Student: The target is an amidase from Pseudonocardiaceae, possibly just one domain of it: MRIAITLAAAAIALSACGMPDQDSDQGADGSPQAAPTTETTTSAPATAQTTEKPRSTPSAGTKQVRIVDFVFEPGDITVPVGTTVVWQQLDDSTHTVDFDDGEKSGDMAKGDTYRHTFDTPGKYPYLCFYHPRMTGTVTVTG

The starting minibinder is: PLSFRFAGMTKKELKKAIMREIDKVIAAAKKAAMDEARRRGASPEEQKEIEDAFKEINWAVQDAIDAIVDAL

Structure prediction before any mutation:
């Protein structure tokens, strides 16, 4: 089975729907997307987000990076521990912020923002998944 | 160079225009592949293999765009 999955991923590079693997669907009455009940965790009370009324203490609290014209601007930043960095997507193409340690923004369209707070000193290189030459680095001091 | 200046585009602008169109296709293809993998219960290892394949595709696409446009 792993070989078939690997081939499907490779085939997508050539014919995204040329191989509709019908086996993949009819197997188990896939209908049990019962998975719908997985999110019973009322984590919807991301109330913490609403309490995040950053009174805009821009000094040590927040740093902005623009995603524009296939670059991160500024591409390399240095911030103290505890800083929240906010990426603002201003480009027409889809971009991501993917860190080497596995932290990821997900796909960002024009108008989206992504925030990450750095609690540990170190260097945090990142790139756009779709444009691997689009790179940046957050250096955290502390 | 009159044939290369499509409505005033430079090579740099042309590369970006091409990248913008290709990005739509690659993003849709990756989403479809990952959605299918998750629907089938693919392991984290299998999902990583799919992402790694798209990583290689993304590098290859950027190299190809550069090579094609630079040759114009």
């Amino acid at each position: 089975m792993r070989i078939a999955i690997t081939l499907a991923a490779a085939a997508i590079a050539l014919s995204a729907c040329g191989m509709p693997d019908q086996d993949s669907d009819q197997g188990a009455d896939g209908s049990p997307q019962a998975a719908p009940t997985t999110e019973t965790t009322t984590s919807a009370p991301a109330t913490a987000q609403t309490t995040e009324k950053p009174r805009s203490t821009p000094s040590a609290g927040t740093k902005q990076v623009r995603i524009v014209d296939f670059v991160f601007e500024p591409g390399d930043i240095t911030v103290p521990v505890g800083t929240t960095v906010v990426w603002q997507q201003l480009d027409d193409s889809t971009h991501t912020v993917d860190f080497d340690d596995g932290e990821k923004s997900g796909d960002m369209a024009k108008g989206d923002t992504y925030r990450h707070t750095f609690d540990t000193p170190g260097k945090y290189p990142y790139l756009c998944f779709y444009h691997p030459r689009m790179t940046g680095t957050v250096t955290v001091t502390g | 160079p009159l044939s290369f200046r499509f409505a005033g585009m430079t090579k740099k602008e042309l590369k970006k225009a091409i990248m913008r169109e290709i990005d739509k296709v690659i993003a849709a293809a990756k989403k479809a592949a990952m959605d299918e993998a998750r629907r089938r219960g693919a392991s984290p290892e299998e999902q990583k293999e799919i992402e790694d394949a798209f990583k290689e595709i993304n590098w290859a696409v950027q190299d190809a765009i550069d090579a094609i446009v630079d040759a114009l």

Tutor: Every structure and binding effect discussed here is a computed prediction, not a measurement.

Student: Does E51Y, in the binder's second helix, make it better or worse?

Tutor: Better, by prediction, so this design becomes the current lead. Glutamate forms a salt bridge with target K104. In a shifted pose, tyrosine rests against target K104 and F129 and hydrogen-bonds to D98. A ring with a polar tip seems to suit this mixed patch.

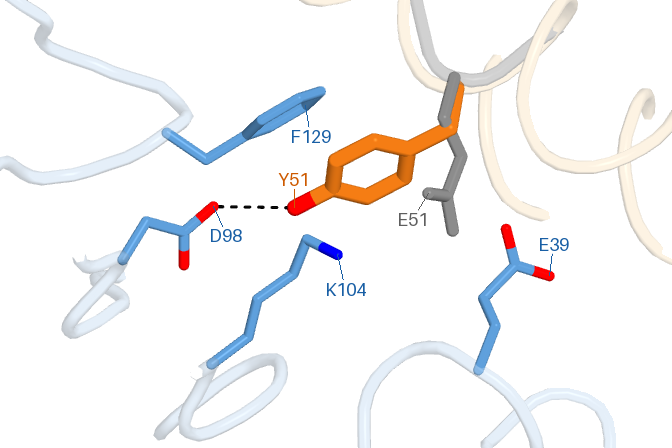
E51Y beside target E39, D98, K104 and F129, with the old side chain gray, the new one orange and target residues blue. These views use one predicted model apiece and draw its polar contacts as dashes; the text goes by what most predictions agree on, which may be fewer bonds.

Student: Does adding D23N, in the first helix, outperform the current lead?

Tutor: Yes, by a wide predicted margin, and it is carried forward with Y51. Aspartate hydrogen-bonds to target S93 and H131. The binder repositions, and asparagine touches S93 and T94, hydrogen-bonding to the T94 backbone. Removing the charge may make this position cheaper to bury.

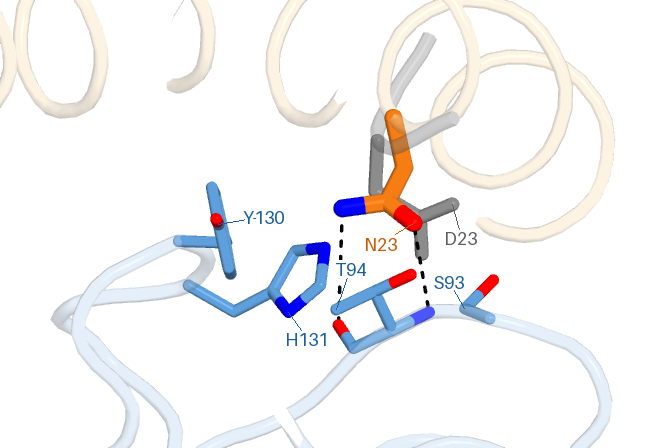
D23N with target S93, T94, Y130 and H131.

Student: Should W59R, in the second helix, bind worse than the current lead?

Tutor: Yes, far worse in the model. Tryptophan lies against target P132 and R133, while arginine keeps only P132, and binder N23 loses target T94 as the pose moves. A positive charge near R133 is probably a poor substitute for a broad ring.

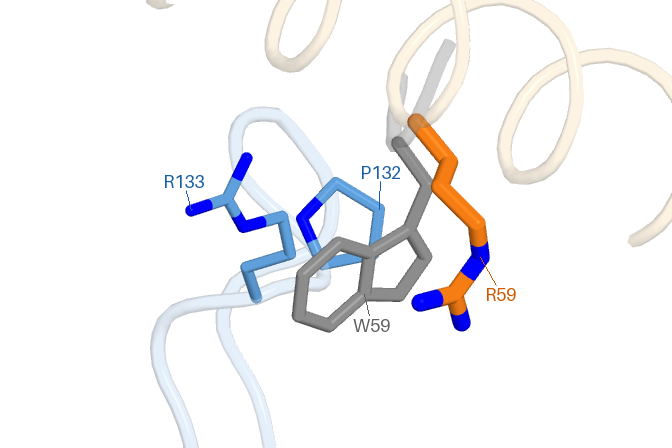
W59R with target P132 and R133.

Student: Does Q62W, a turn further along, improve binding?

Tutor: No, predicted binding falls. Glutamine touches target R133, and tryptophan adds H131 in an altered pose. The contacts alone don't explain the decline.

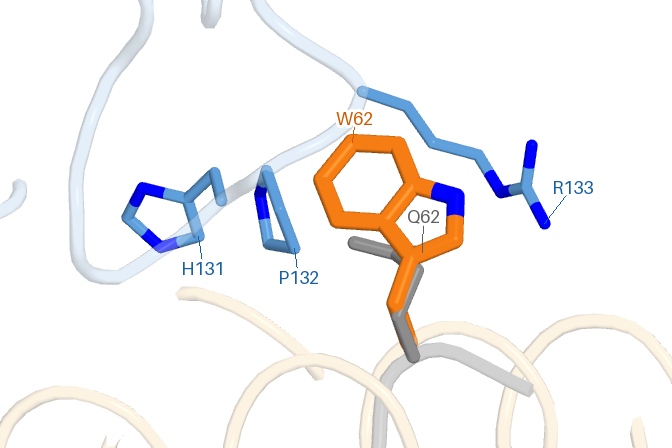
Q62W with target H131, P132 and R133.

Student: Is the binder better or worse with R20F, in the first helix?

Tutor: Much worse, as modelled. Arginine forms salt bridges with target D69 and D91 and leans on F70. Phenylalanine gives these up for contact with D92 and S93 as the binder shifts. A neutral ring likely cannot make up for the lost charge pairing.

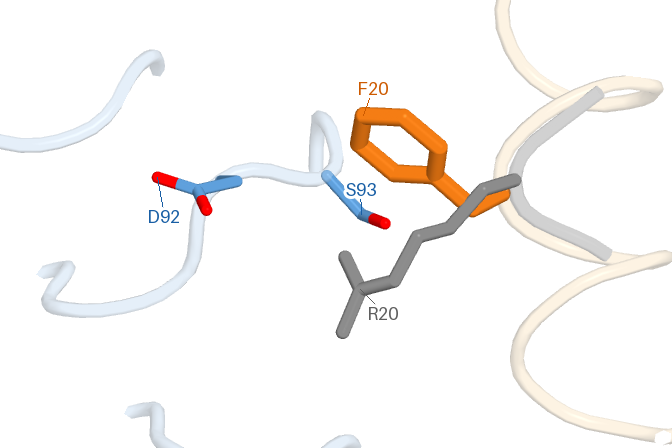
R20F with target D92 and S93.

Student: Does N58H, in the second helix, beat the current lead?

Tutor: No, it is predicted to fall far short. Asparagine hydrogen-bonds to the backbone of target F129 and sits against Y130. With histidine, the binder cannot be placed reliably, so it is only a guess that the ring is too bulky for that close approach.

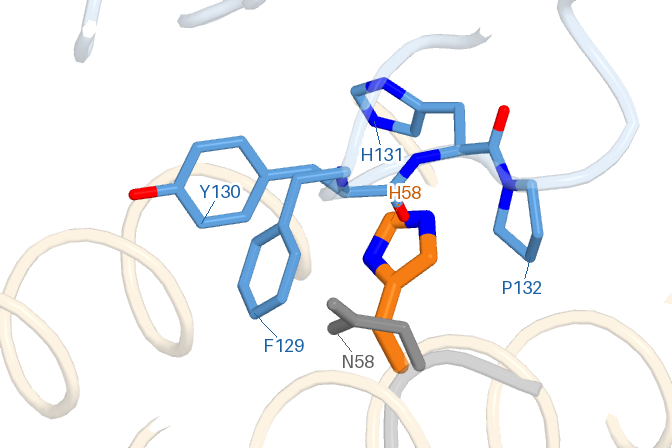
N58H laid onto the earlier pose, with target F129, Y130, H131 and P132.

Student: Should we expect weaker binding from N23H?

Tutor: Yes, the prediction is far weaker. Like asparagine, histidine hydrogen-bonds to the target's T94 backbone, and it adds a bond to that side chain and contact with Y130. But it leaves S93 and the pose moves, perhaps because the site has little room.

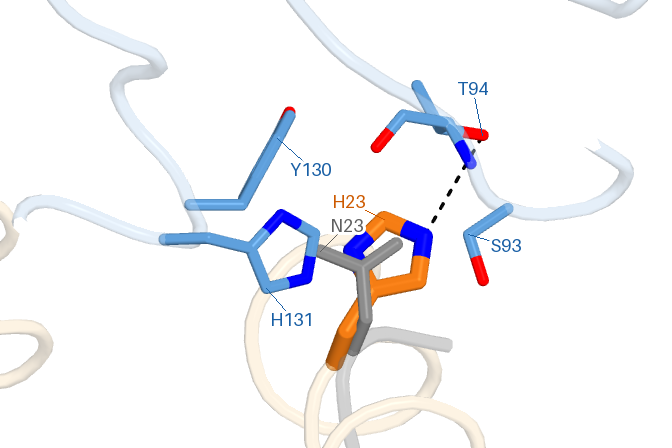
N23H with target S93, T94, Y130 and H131.

Student: Does K30V, in the first helix, strengthen binding?

Tutor: No, computed binding drops sharply. Lysine pairs with target D107, hydrogen-bonds to Y130 and lies along F129 and Y130. The valine design has no trustworthy pose, but a short nonpolar side chain presumably lacks both the reach and the charge for that job.

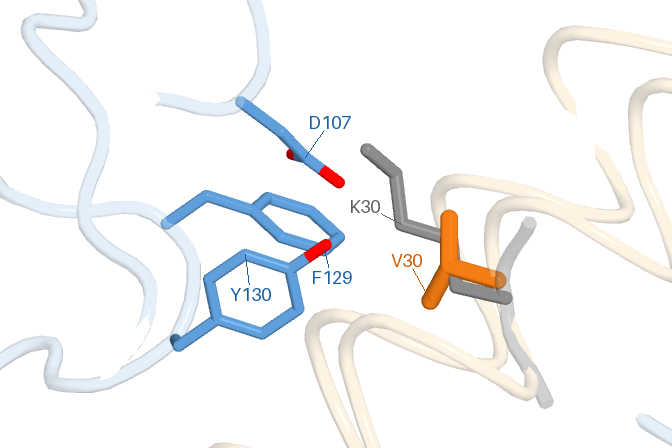
K30V laid onto the earlier pose, with target D107, F129 and Y130.

Student: Does M19W, also in the first helix, help or hurt?

Tutor: It is predicted to hurt greatly. Methionine touches target F70 and H131, whereas tryptophan keeps only F70 in a changed pose. A slim, flexible chain may fit here in a way that a rigid ring cannot.

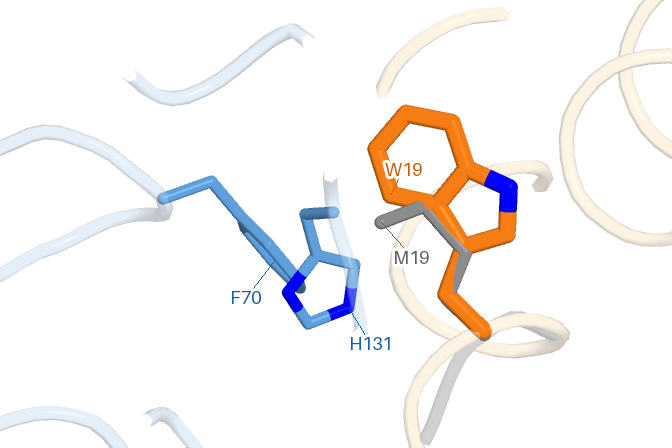
M19W with target F70 and H131.

Student: Does R20Y outperform the current lead?

Tutor: No, it underperforms heavily in the model. Like phenylalanine, tyrosine trades target D69, D91 and F70 for D92 and S93. Its hydroxyl apparently cannot stand in for arginine's charge in this acidic area.

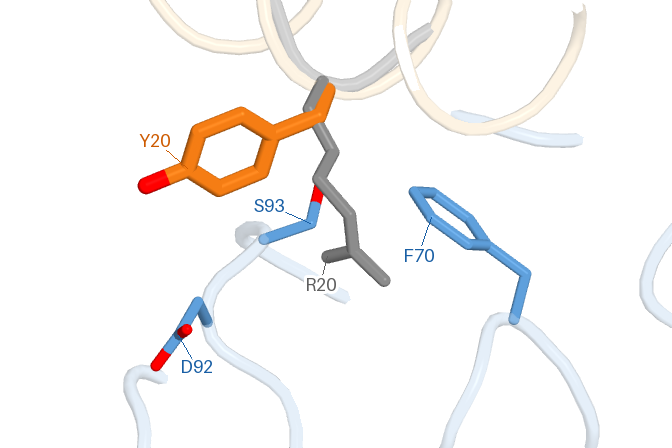
R20Y with target F70, D92 and S93.

Student: Should M19V bind worse than the current lead?

Tutor: Yes, it is expected to be far worse. Valine retains methionine's partners, target F70 and H131, but the binder moves, with its N23 leaving target T94 and its K30 no longer resting on target Y130. With larger and smaller replacements both costly, methionine's length and flexibility seem to matter.

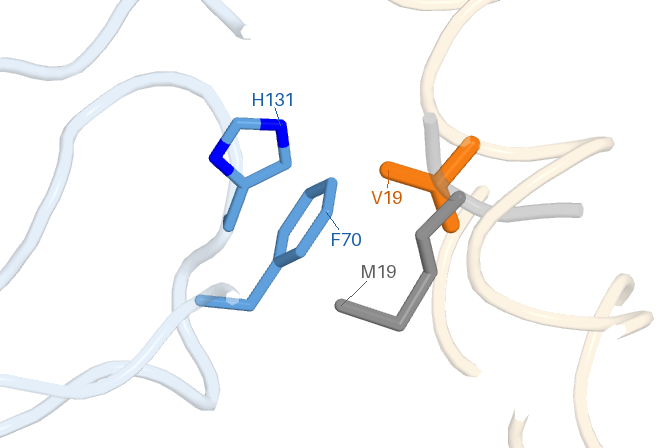
M19V with target F70 and H131.

Student: Does Y51R raise affinity?

Tutor: No, predicted affinity falls steeply. Tyrosine engages target D98, K104 and F129, while arginine yields no dependable placement. It could in principle pair with D98, but it lacks the ring and may be repelled by K104.

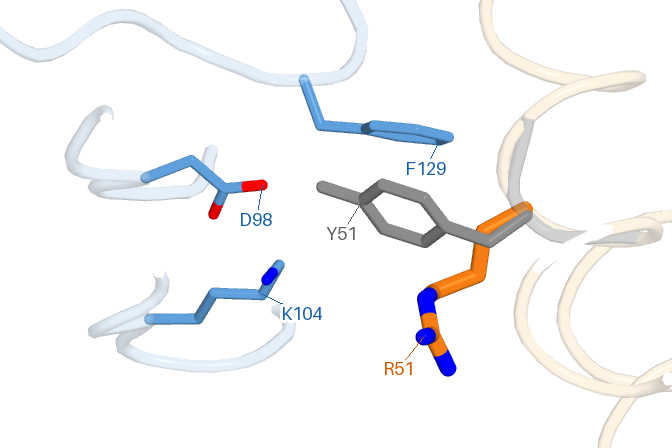
Y51R laid onto the earlier pose, with target D98, K104 and F129.

Student: Is E56A, in the second helix, a gain or a loss?

Tutor: Neither. Predicted binding stays comparable, and the current lead keeps E56. Glutamate touches target T6, and alanine has no consistent partner in the shifted pose, suggesting that this contact contributes little.

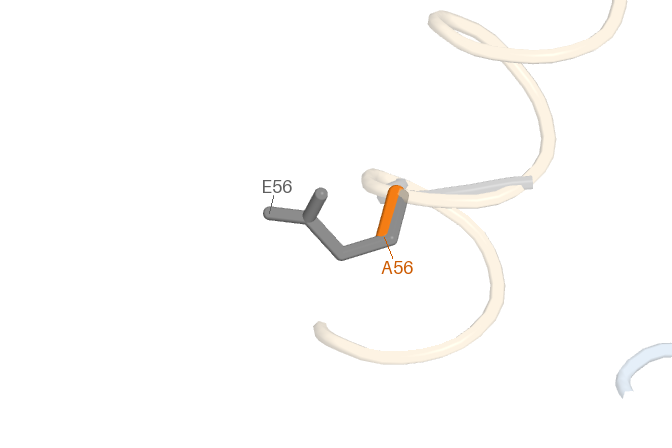
E56A, with no target residue near enough to draw.

Student: Does Y51Q do better than the current lead?

Tutor: No, it is predicted to do far worse, with no reliable pose to inspect. Glutamine could hydrogen-bond, as tyrosine does with target D98, but has no ring to lay against K104 and F129. Alongside glutamate and arginine, it suggests that polarity alone is insufficient here.

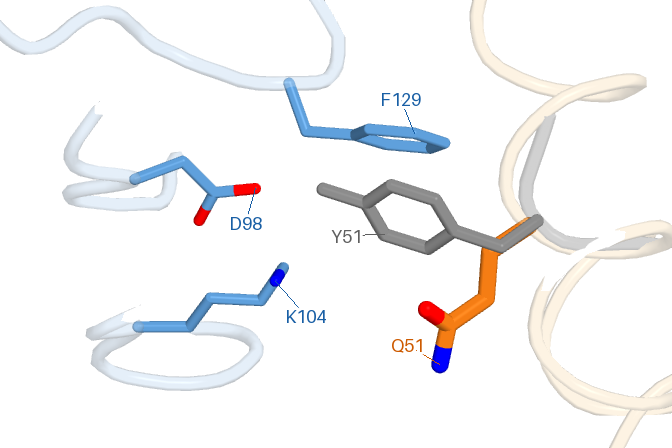
Y51Q laid onto the earlier pose, with target D98, K104 and F129.

Student: Should K16E, in the first helix, weaken binding?

Tutor: Yes, modelled binding is weaker. Lysine forms a salt bridge with target D69 and touches F70. Glutamate keeps only F70 as the pose shifts, plausibly because like charges now face each other.

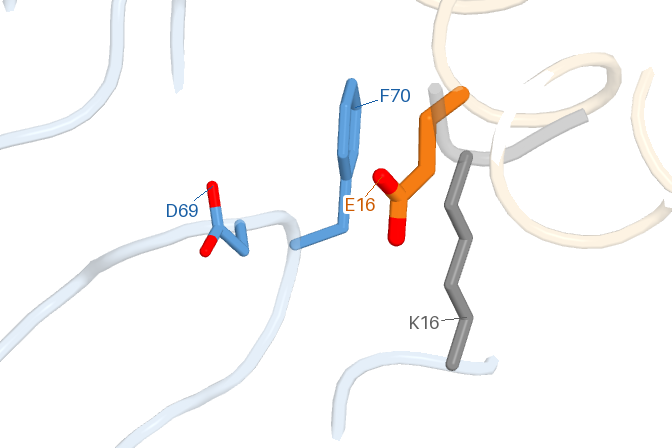
K16E with target D69 and F70.

Student: Does N23A make binding stronger?

Tutor: Yes, predicted binding goes up, and this becomes the current lead. Alanine gives up asparagine's contacts with target S93 and T94 and settles against Y130. In the adjusted pose, the backbone of binder M19 hydrogen-bonds to target H131, and binder R20 and Q62 reach target S93 and P132 respectively, though binder K30 no longer lies against Y130. A small neutral side chain may let the helix seat better.

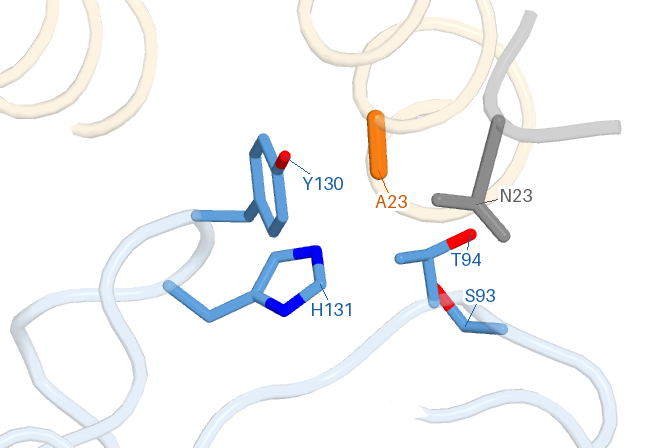
N23A with target S93, T94, Y130 and H131.

Student: Which design is best overall?

Tutor: The one carrying E51Y and D23A, reached by way of N23. It has a confidently modelled interface and is predicted to bind far better than the start: PLSFRFAGMTKKELKKAIMREIAKVIAAAKKAAMDEARRRGASPEEQKEIYDAFKEINWAVQDAIDAIVDAL

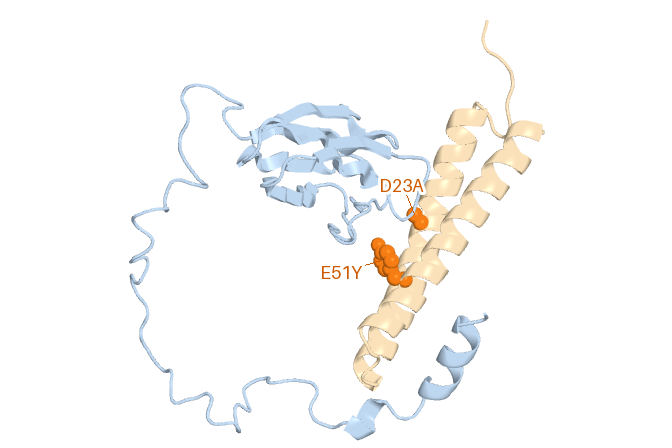
The final complex, with the target pale blue, the binder pale orange and the side chains from E51Y and D23A as orange spheres.

Student: What does this target want from a binder?

Tutor: The predictions favor two helices covering the exposed rings of its loops, with complementary charges around them. On the first helix, that means positive K16 and R20 near the target's acidic residues, although R20's salt bridges are absent from the final pose. It also means flexible M19 against target F70 and H131, a small neutral residue at 23 beside target Y130, and long, positive K30 reaching target D107.

On the second helix, they favor aromatic Y51 at target D98, K104 and F129, compact N58 at the F129 backbone, and broad W59 over target P132 and R133. Binder D63 and D66 also pair with R133, though no mutation tests them.

They disfavor an acid at binder position 16, aromatic rings at 19, 20, 23, 58 or 62, valine at 19 or 30, and loss of the rings at 51 or 59. Fit appears to matter more than extra contacts.